Client: The target is the HicB-like antitoxin of toxin-antitoxin system domain-containing protein from Pseudomonas: MHYPIIIEWGDERTAPGIEIPDIPGAVTAGATFEEAYDAAIEIVQTLLQKIRAEGLQIPLPTSVNKHRDNPEFAGRGWGMLKI

The starting nanobody, numbered sequentially, is: QVQLVESGGGSVQAGGSLRLSCAASGTVGNILLMGWFRQAPGKEREGVAALFVKNGSTYYADSVKGRFTVSLDNAKNTVYLQMNSLKPEDTALYYCAAYVVVLRGGVISRIDDYWGQGTQVTVSA

Predicted complex (target, then binder):
């Protein structure tokens, strides 16, 4: 599965980070983008395992185009998280 | 830490309705998902309904779709389960649970889960 992600590249004062719109509140950060990405994989895998183990429907990925109309996400950089 | 207190359980005849409440307190700012889970005697616990706190998106077990509705009052940090068209097979101990994201120094550490003590729902024929 491929979840769209919002990428914050960071700078001298802020760490790189990832937000996952289809998993609301799932925000990761790291010293590098690769660390934030690996953390996002781990948190999504853990959450989906917990939800699936209880027999609930899992949150499914949607397209970047569905999220672009949300003003909270306007002007943001996008990527994909492979699960 | 997060504390969860359920209320609203009881006995009802088949076809009836109940509304469960779960109040969250403590360090509630990192709650990712809140929901309802149930366990009948001799069965494994199963998820019933859940929502993401940030945007209110809801998820249900197939067995309760169309009959149960989960909702959130953000101001009270309280999640509700409206249970309609109840059946004897809905009889169980209902638990509220929260999945909480834990960060350390801006780095994801883990997801912790917190559970209430449960509230009994009994549906008679």
């Amino acid at each position: 599965m491929h979840y769209p992600i919002i990428i914050e590249w960071g700078d001298e004062r802020t760490a790189p980070g990832i937000e996952i719109p289809d998993i609301p509140g799932a925000v990761t950060a790291g010293a590098t983008f690769e660390e934030a990405y690996d953390a996002a994989i781990e948190i999504v895998q853990t959450l989906l395992q917990k939800i699936r183990a209880e027999g609930l429907q899992i949150p499914l990925p949607t397209s970047v185009n569905k999220h672009r109309d949300n003003p909270e996400f306007a002007g943001r950089g996008w990527g994909m998280l492979k699960i | 830490q997060v504390q969860l207190v359920e209320s609203g359980g009881g006995s009802v005849q088949a076809g009836g309705s109940l509304r469960l409440s779960c109040a969250a307190s403590g360090t509630v700012g990192n709650i990712l998902l809140m929901g309802w889970f149930r366990q009948a005697p001799g069965k494994e616990r199963e998820g019933v309904a859940a929502l993401f706190v940030k945007n209110g998106s809801t998820y249900y077990a197939d067995s309760v779709k169309g009959r149960f509705t989960v909702s959130l009052d953000n101001a009270k940090n309280t999640v509700y389960l409206q249970m309609n068209s109840l059946k004897p097979e809905d009889t169980a101990l209902y638990y509220c649970a929260a999945y909480v994201v834990v960060l350390r120094g801006g780095v994801i550490s883990r997801i912790d889960d917190y559970w209430g003590q449960g509230t009994q729902v009994t549906v008679s024929a």

Consultant: All structures and binding effects here are computed, not measured, and may be mistaken.

Client: Does tyrosine in place of the binder's Val107 undermine what the starting design does well?

Consultant: No, it is predicted to keep pace. In CDR3, valine only grazes target Ala29 and Gly30, while the larger ring rests against them. The binder's Ile108 gains target Ala26, but its Ile111 loses target Thr46, perhaps offsetting the gains. The starting design remains the running best.

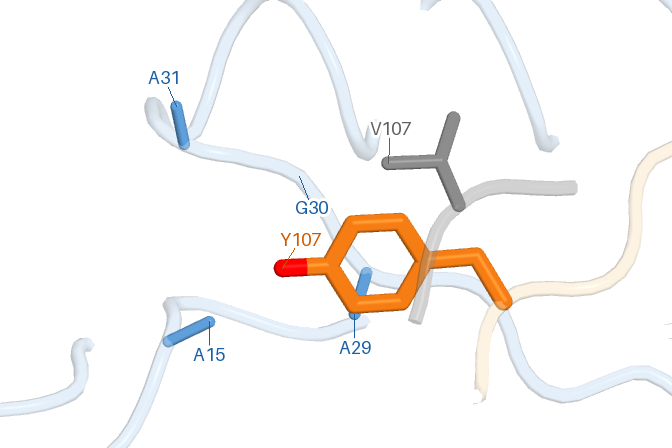
Tyrosine (orange) in place of Val107 (gray), with target Ala15, Ala29, Gly30 and Ala31 (blue). Each close-up shows one of several predicted models, with close polar atoms joined by dashes; the text goes by what most predictions agree on, which may be fewer bonds.

Client: Does tyrosine in place of Ile108 improve binding, or is it a liability?

Consultant: Neither; it is modelled as neutral. Both CDR3 side chains lie against target Thr28 and Ile43, so the ring finds no new partner. Isoleucine stays.

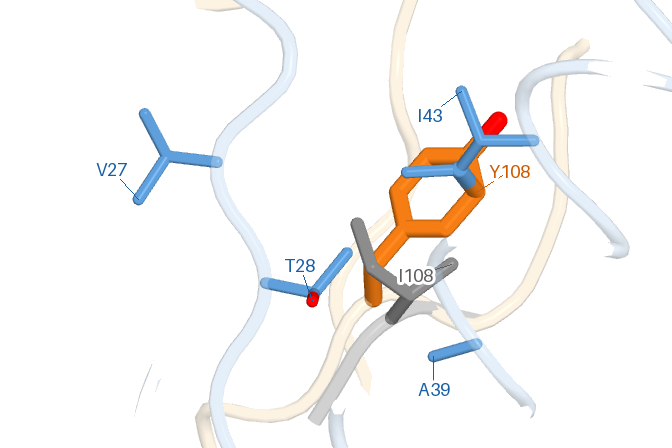
Tyrosine in place of Ile108, with target Thr28 and Ile43.

Client: Could you help me understand how leucine in place of Val101 affects recognition?

Consultant: Predicted recognition improves. Valine makes no lasting contact from this CDR3 position, whereas leucine, one carbon longer, reaches Ile43 on a target helix. Burying more nonpolar surface probably explains the gain. This becomes the running best.

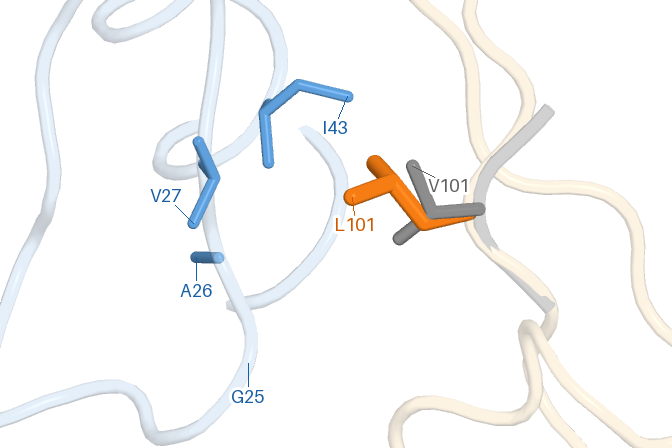
Leucine in place of Val101, with target Ile43.

Client: Does phenylalanine in place of Leu32 undermine the running best?

Consultant: Yes, severely, in the predictions. This CDR1 leucine nestles against target Gly25, Ala26 and Leu47, and with phenylalanine no reliable complex emerges. The space may be too tight for a rigid ring. Leucine stays.

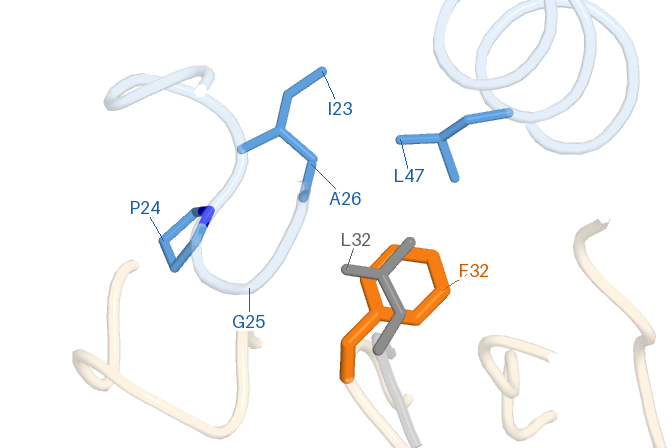
Phenylalanine in place of Leu32, with target Gly25, Ala26 and Leu47.

Client: Is glycine in place of Tyr59 an improvement or a liability?

Consultant: A major predicted liability. The CDR2 tyrosine covers the target loop at Gln57, Ile58 and Pro59, while glycine merely brushes target Leu56. The binder's Tyr99 also loses target Leu47. That broad ring seems to help seat the binder, and it stays.

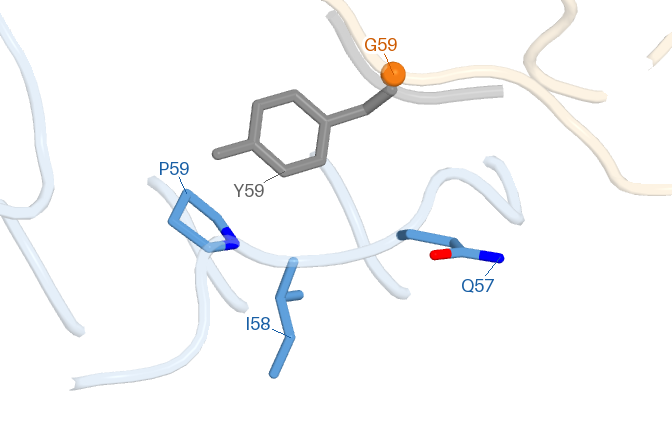
Glycine in place of Tyr59, with target Gln57, Ile58 and Pro59.

Client: What happens to recognition with phenylalanine in place of Leu101 and serine in place of Gly106?

Consultant: It is predicted to suffer. Phenylalanine gives up leucine's contact with target Ile43 and only skims target Gly25. Nearby in CDR3, serine hardly meets target Ala29, just like glycine. The lost contact is a plausible cause, but the substitutions come together, and both are dropped.

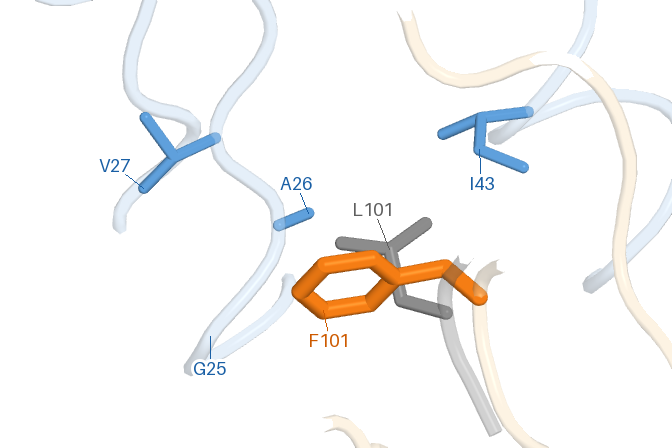
Phenylalanine in place of Leu101, with target Gly25 and Ile43.

Client: Does tyrosine in place of Val107 undermine the running best, now that it carries Leu101?

Consultant: No, it builds on it in the predictions. Valine scarcely reaches target Ala29 and Glu35, while tyrosine spreads over target Ala15, Ala29, Gly30 and Ala31, whose small size leaves room for a flat ring. The binder's Ile108 and Asp113 gain contacts, while its Leu32, Tyr59 and Ile111 lose some. Since this substitution is neutral in the first step, Leu101 may help position the loop. Tyr107 joins the running best.

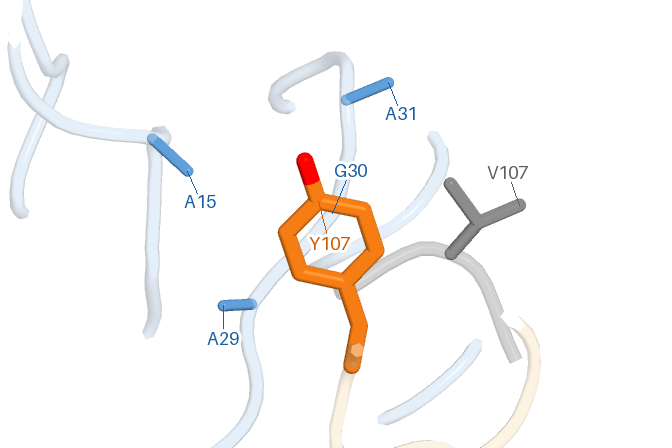
Tyrosine in place of Val107, with the old binder laid onto the new pose beside target Ala15, Ala29, Gly30 and Ala31.

Client: Do phenylalanine in place of Leu33 and lysine in place of Arg110 improve binding, or are they a liability?

Consultant: They improve computed binding, and both are kept. In CDR1, phenylalanine meets target Ile51 as leucine does; in CDR3, lysine stays as marginal to target Ile43 as arginine. The binder's Leu32 regains target Leu47, while its Phe37 and Ile108 lose target Leu56 and Val27, respectively. These contacts don't clearly explain the gain, and neither substitution can be credited alone.

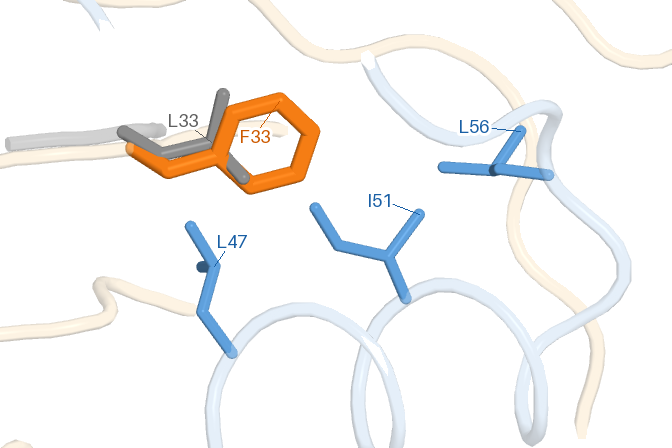
Phenylalanine in place of Leu33, with target Leu47, Ile51 and Leu56.

Client: I wonder how glutamate in place of Tyr59 and lysine in place of Tyr99 affect recognition.

Consultant: Predicted recognition suffers badly, with no dependable binding arrangement. Binder Tyr59 lies on target Gln57 and Pro59, and CDR3's Tyr99 on target Leu47, Lys50 and Ile51. Charged groups are costly to bury against largely nonpolar surfaces, though either substitution could be responsible. Both tyrosines stay.

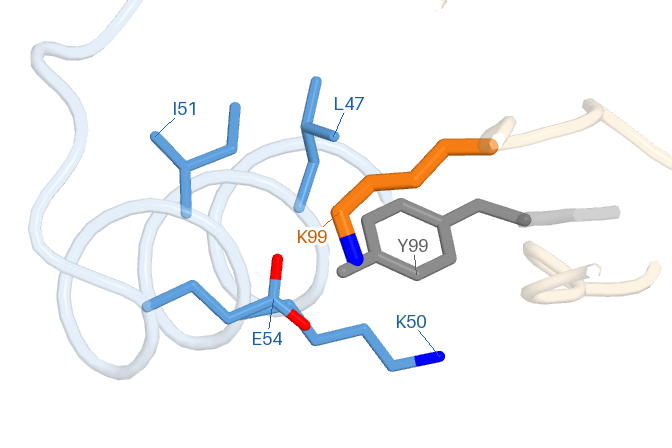
Lysine in place of Tyr99, with target Leu47, Lys50, Ile51 and Glu54.

Client: Do asparagine in place of Phe52 and proline in place of Tyr107 undermine the running best?

Consultant: Yes, heavily; the predictions give no convincing complex. CDR2's Phe52 sits among target Ile23, Pro24, Leu47 and Pro59, a greasy site ill suited to asparagine. Proline removes the ring over the target's alanines and constrains the CDR3 backbone. Their effects can't be separated, and neither is kept.

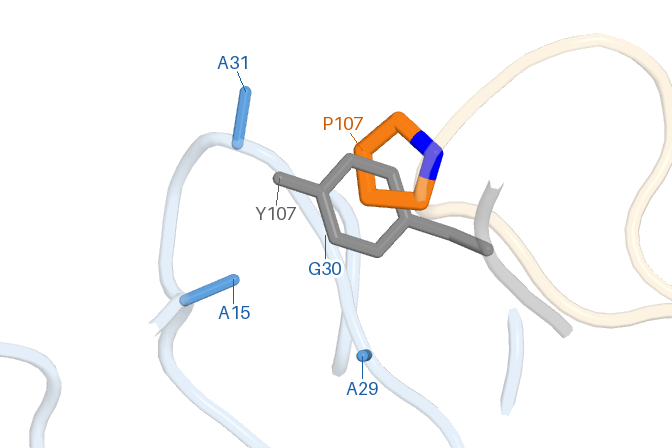
Proline in place of Tyr107, with target Ala15, Ala29, Gly30 and Ala31.

Client: Does aspartate in place of Ser57 help binding or hinder it?

Consultant: Neither; the predicted effect is neutral, although binder Ile108 loses target Thr28. Both CDR2 residues only graze target Pro24, so the charge probably remains in water. Serine stays.

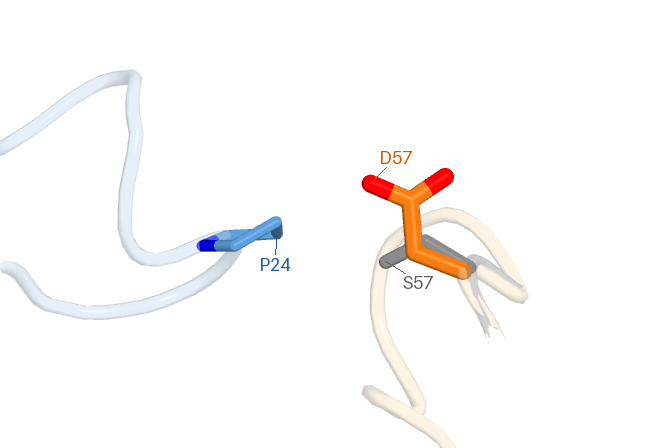
Aspartate in place of Ser57, with target Pro24.

Client: Could you explain what serine in place of Phe52 does to recognition?

Consultant: It falls sharply in the predictions. Of the ring's hydrophobic partners, serine retains just a faint touch on target Pro24. The binder's Leu32, Phe33 and Ile108 lose contacts too, suggesting that Phe52 steadies the wider interface. It stays.

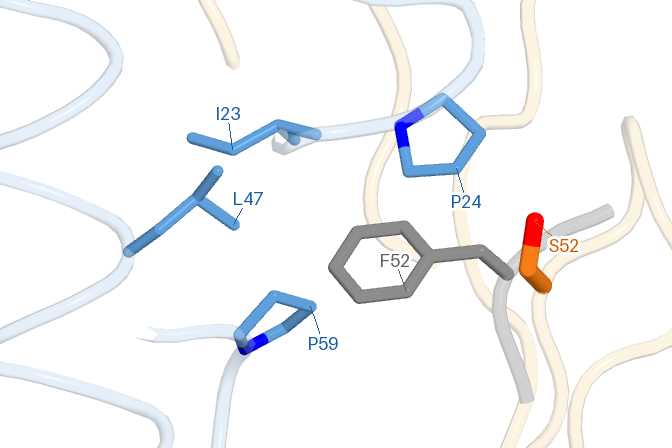
Serine in place of Phe52, with target Ile23, Pro24, Leu47 and Pro59.

Client: Does arginine in place of Tyr99 undermine the running best?

Consultant: Yes, greatly; no trustworthy complex is predicted. Tyrosine lies along target Leu47, Lys50 and Ile51. Arginine would bring positive charge near that lysine and onto nonpolar surface, which may also count against lysine at this position. Tyrosine stays.

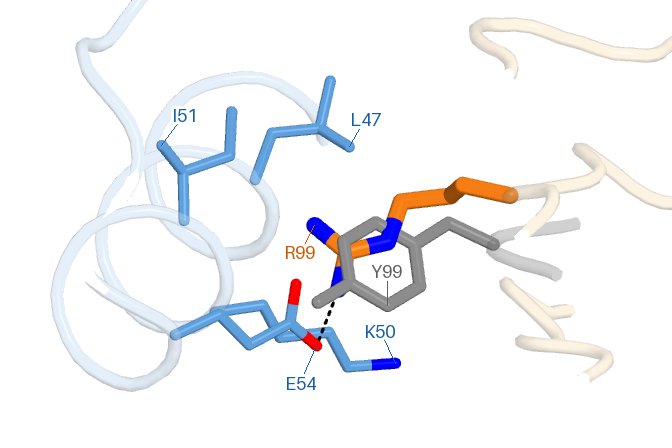
Arginine in place of Tyr99, with target Leu47, Lys50, Ile51 and Glu54.

Client: Is histidine in place of Phe33 a gain or a liability?

Consultant: Neither, by prediction. Its more polar ring still meets target Ile51. Binder Tyr99 gains a hydrogen bond to target Glu54 and binder Arg104 a salt bridge to target Glu42, while binder Arg45 loses its bridge to Glu54. Binder Ile108 shifts from target Thr28 to Val27. These exchanges may cancel, and phenylalanine stays.

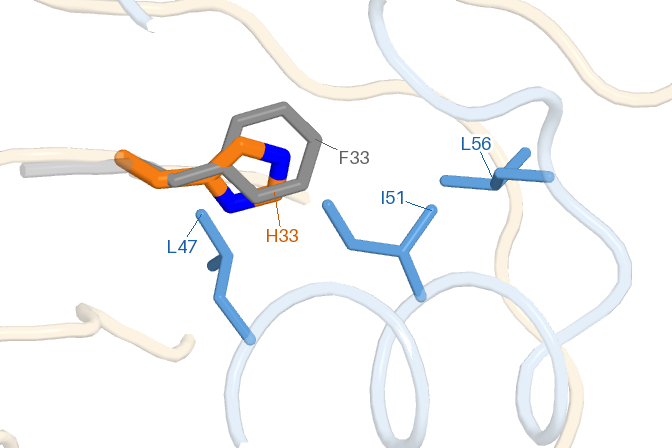
Histidine in place of Phe33, with target Leu47, Ile51 and Leu56.

Client: I wonder what valine in place of Phe52 means for recognition.

Consultant: Predicted recognition suffers greatly. Valine holds target Pro24 but misses Ile23, Leu47 and Pro59. The binder's Leu32 and Phe33 pick up target Ile23, and Phe33 takes over target Leu47 from Leu32, without rescuing the design. The site apparently needs bulk as well as hydrophobicity, so phenylalanine stays.

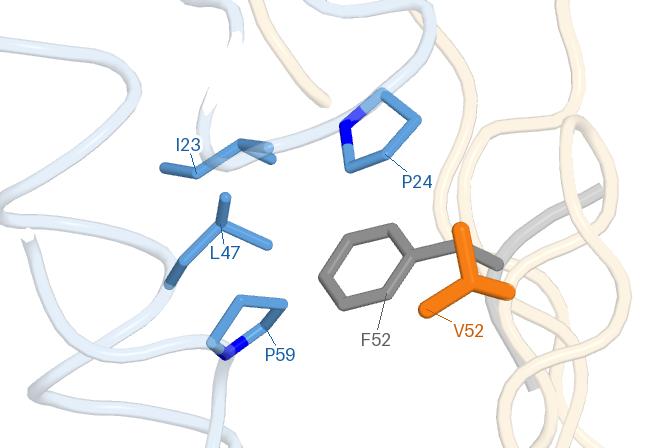
Valine in place of Phe52, with target Ile23, Pro24, Leu47 and Pro59.

Client: Does valine in place of Ala50 undermine the running best?

Consultant: Yes, it is expected to weaken binding. This CDR2 alanine brushes target Leu56, and valine adds only a light touch on target Ile51. Despite new contacts elsewhere, including a backbone hydrogen bond from binder Ile108 to target Ala29, the binder's Leu32 and Tyr99 lose target Leu47 and its Phe52 loses target Ile23. The extra bulk may displace those anchors. Alanine stays.

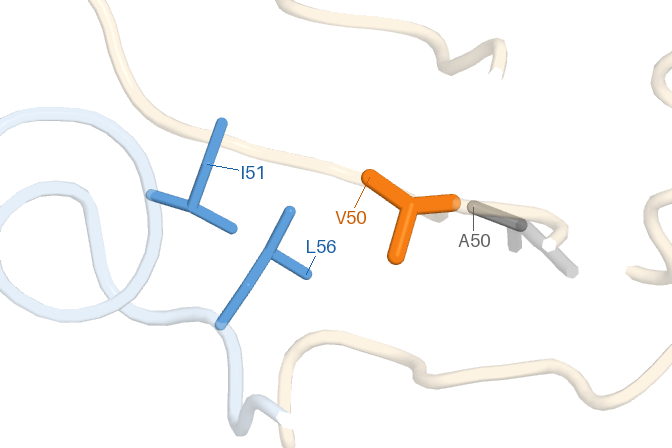
Valine in place of Ala50, with target Ile51 and Leu56.

Client: Which design is best overall?

Consultant: The one carrying Phe33, Leu101, Tyr107 and Lys110, predicted to bind far better than the start, with a confidently modelled interface: QVQLVESGGGSVQAGGSLRLSCAASGTVGNILFMGWFRQAPGKEREGVAALFVKNGSTYYADSVKGRFTVSLDNAKNTVYLQMNSLKPEDTALYYCAAYVLVLRGGYISKIDDYWGQGTQVTVSA

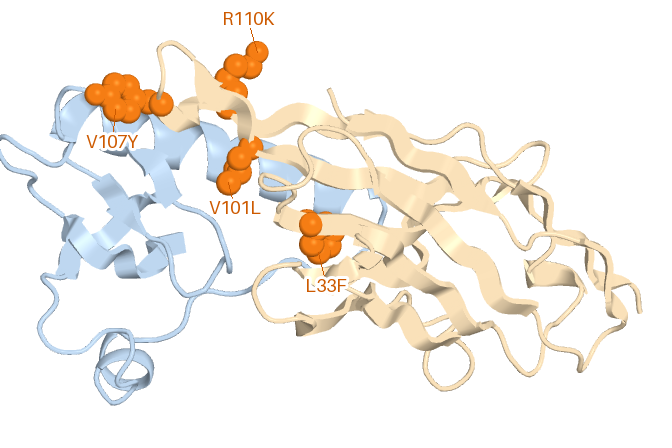
The whole final complex, with the target pale blue, the binder pale orange and side chains that differ from the start as orange spheres.

Client: What does this target want from a binder?

Consultant: The predictions favor well-fitted hydrophobic contact. On the binder, that means aromatic rings at 52 for target Ile23, Pro24, Leu47 and Pro59, at 59 for the Gln57 to Pro59 loop, and at 99 for the helix bearing Leu47, Lys50 and Ile51. Leucine suits 32, beside target Gly25, and 101, against target Ile43. With Leu101 present, tyrosine at 107 usefully covers the target's alanine-rich patch.

Salt bridges from binder Arg45 to target Glu54 and binder Asp113 to target Lys50 accompany this core, though no step substitutes either. Binder positions 33, 57 and 108 tolerate some variation. The predictions argue against shrinking 52 or 59, putting positive charge at 99, or adding bulk at 32 or 50.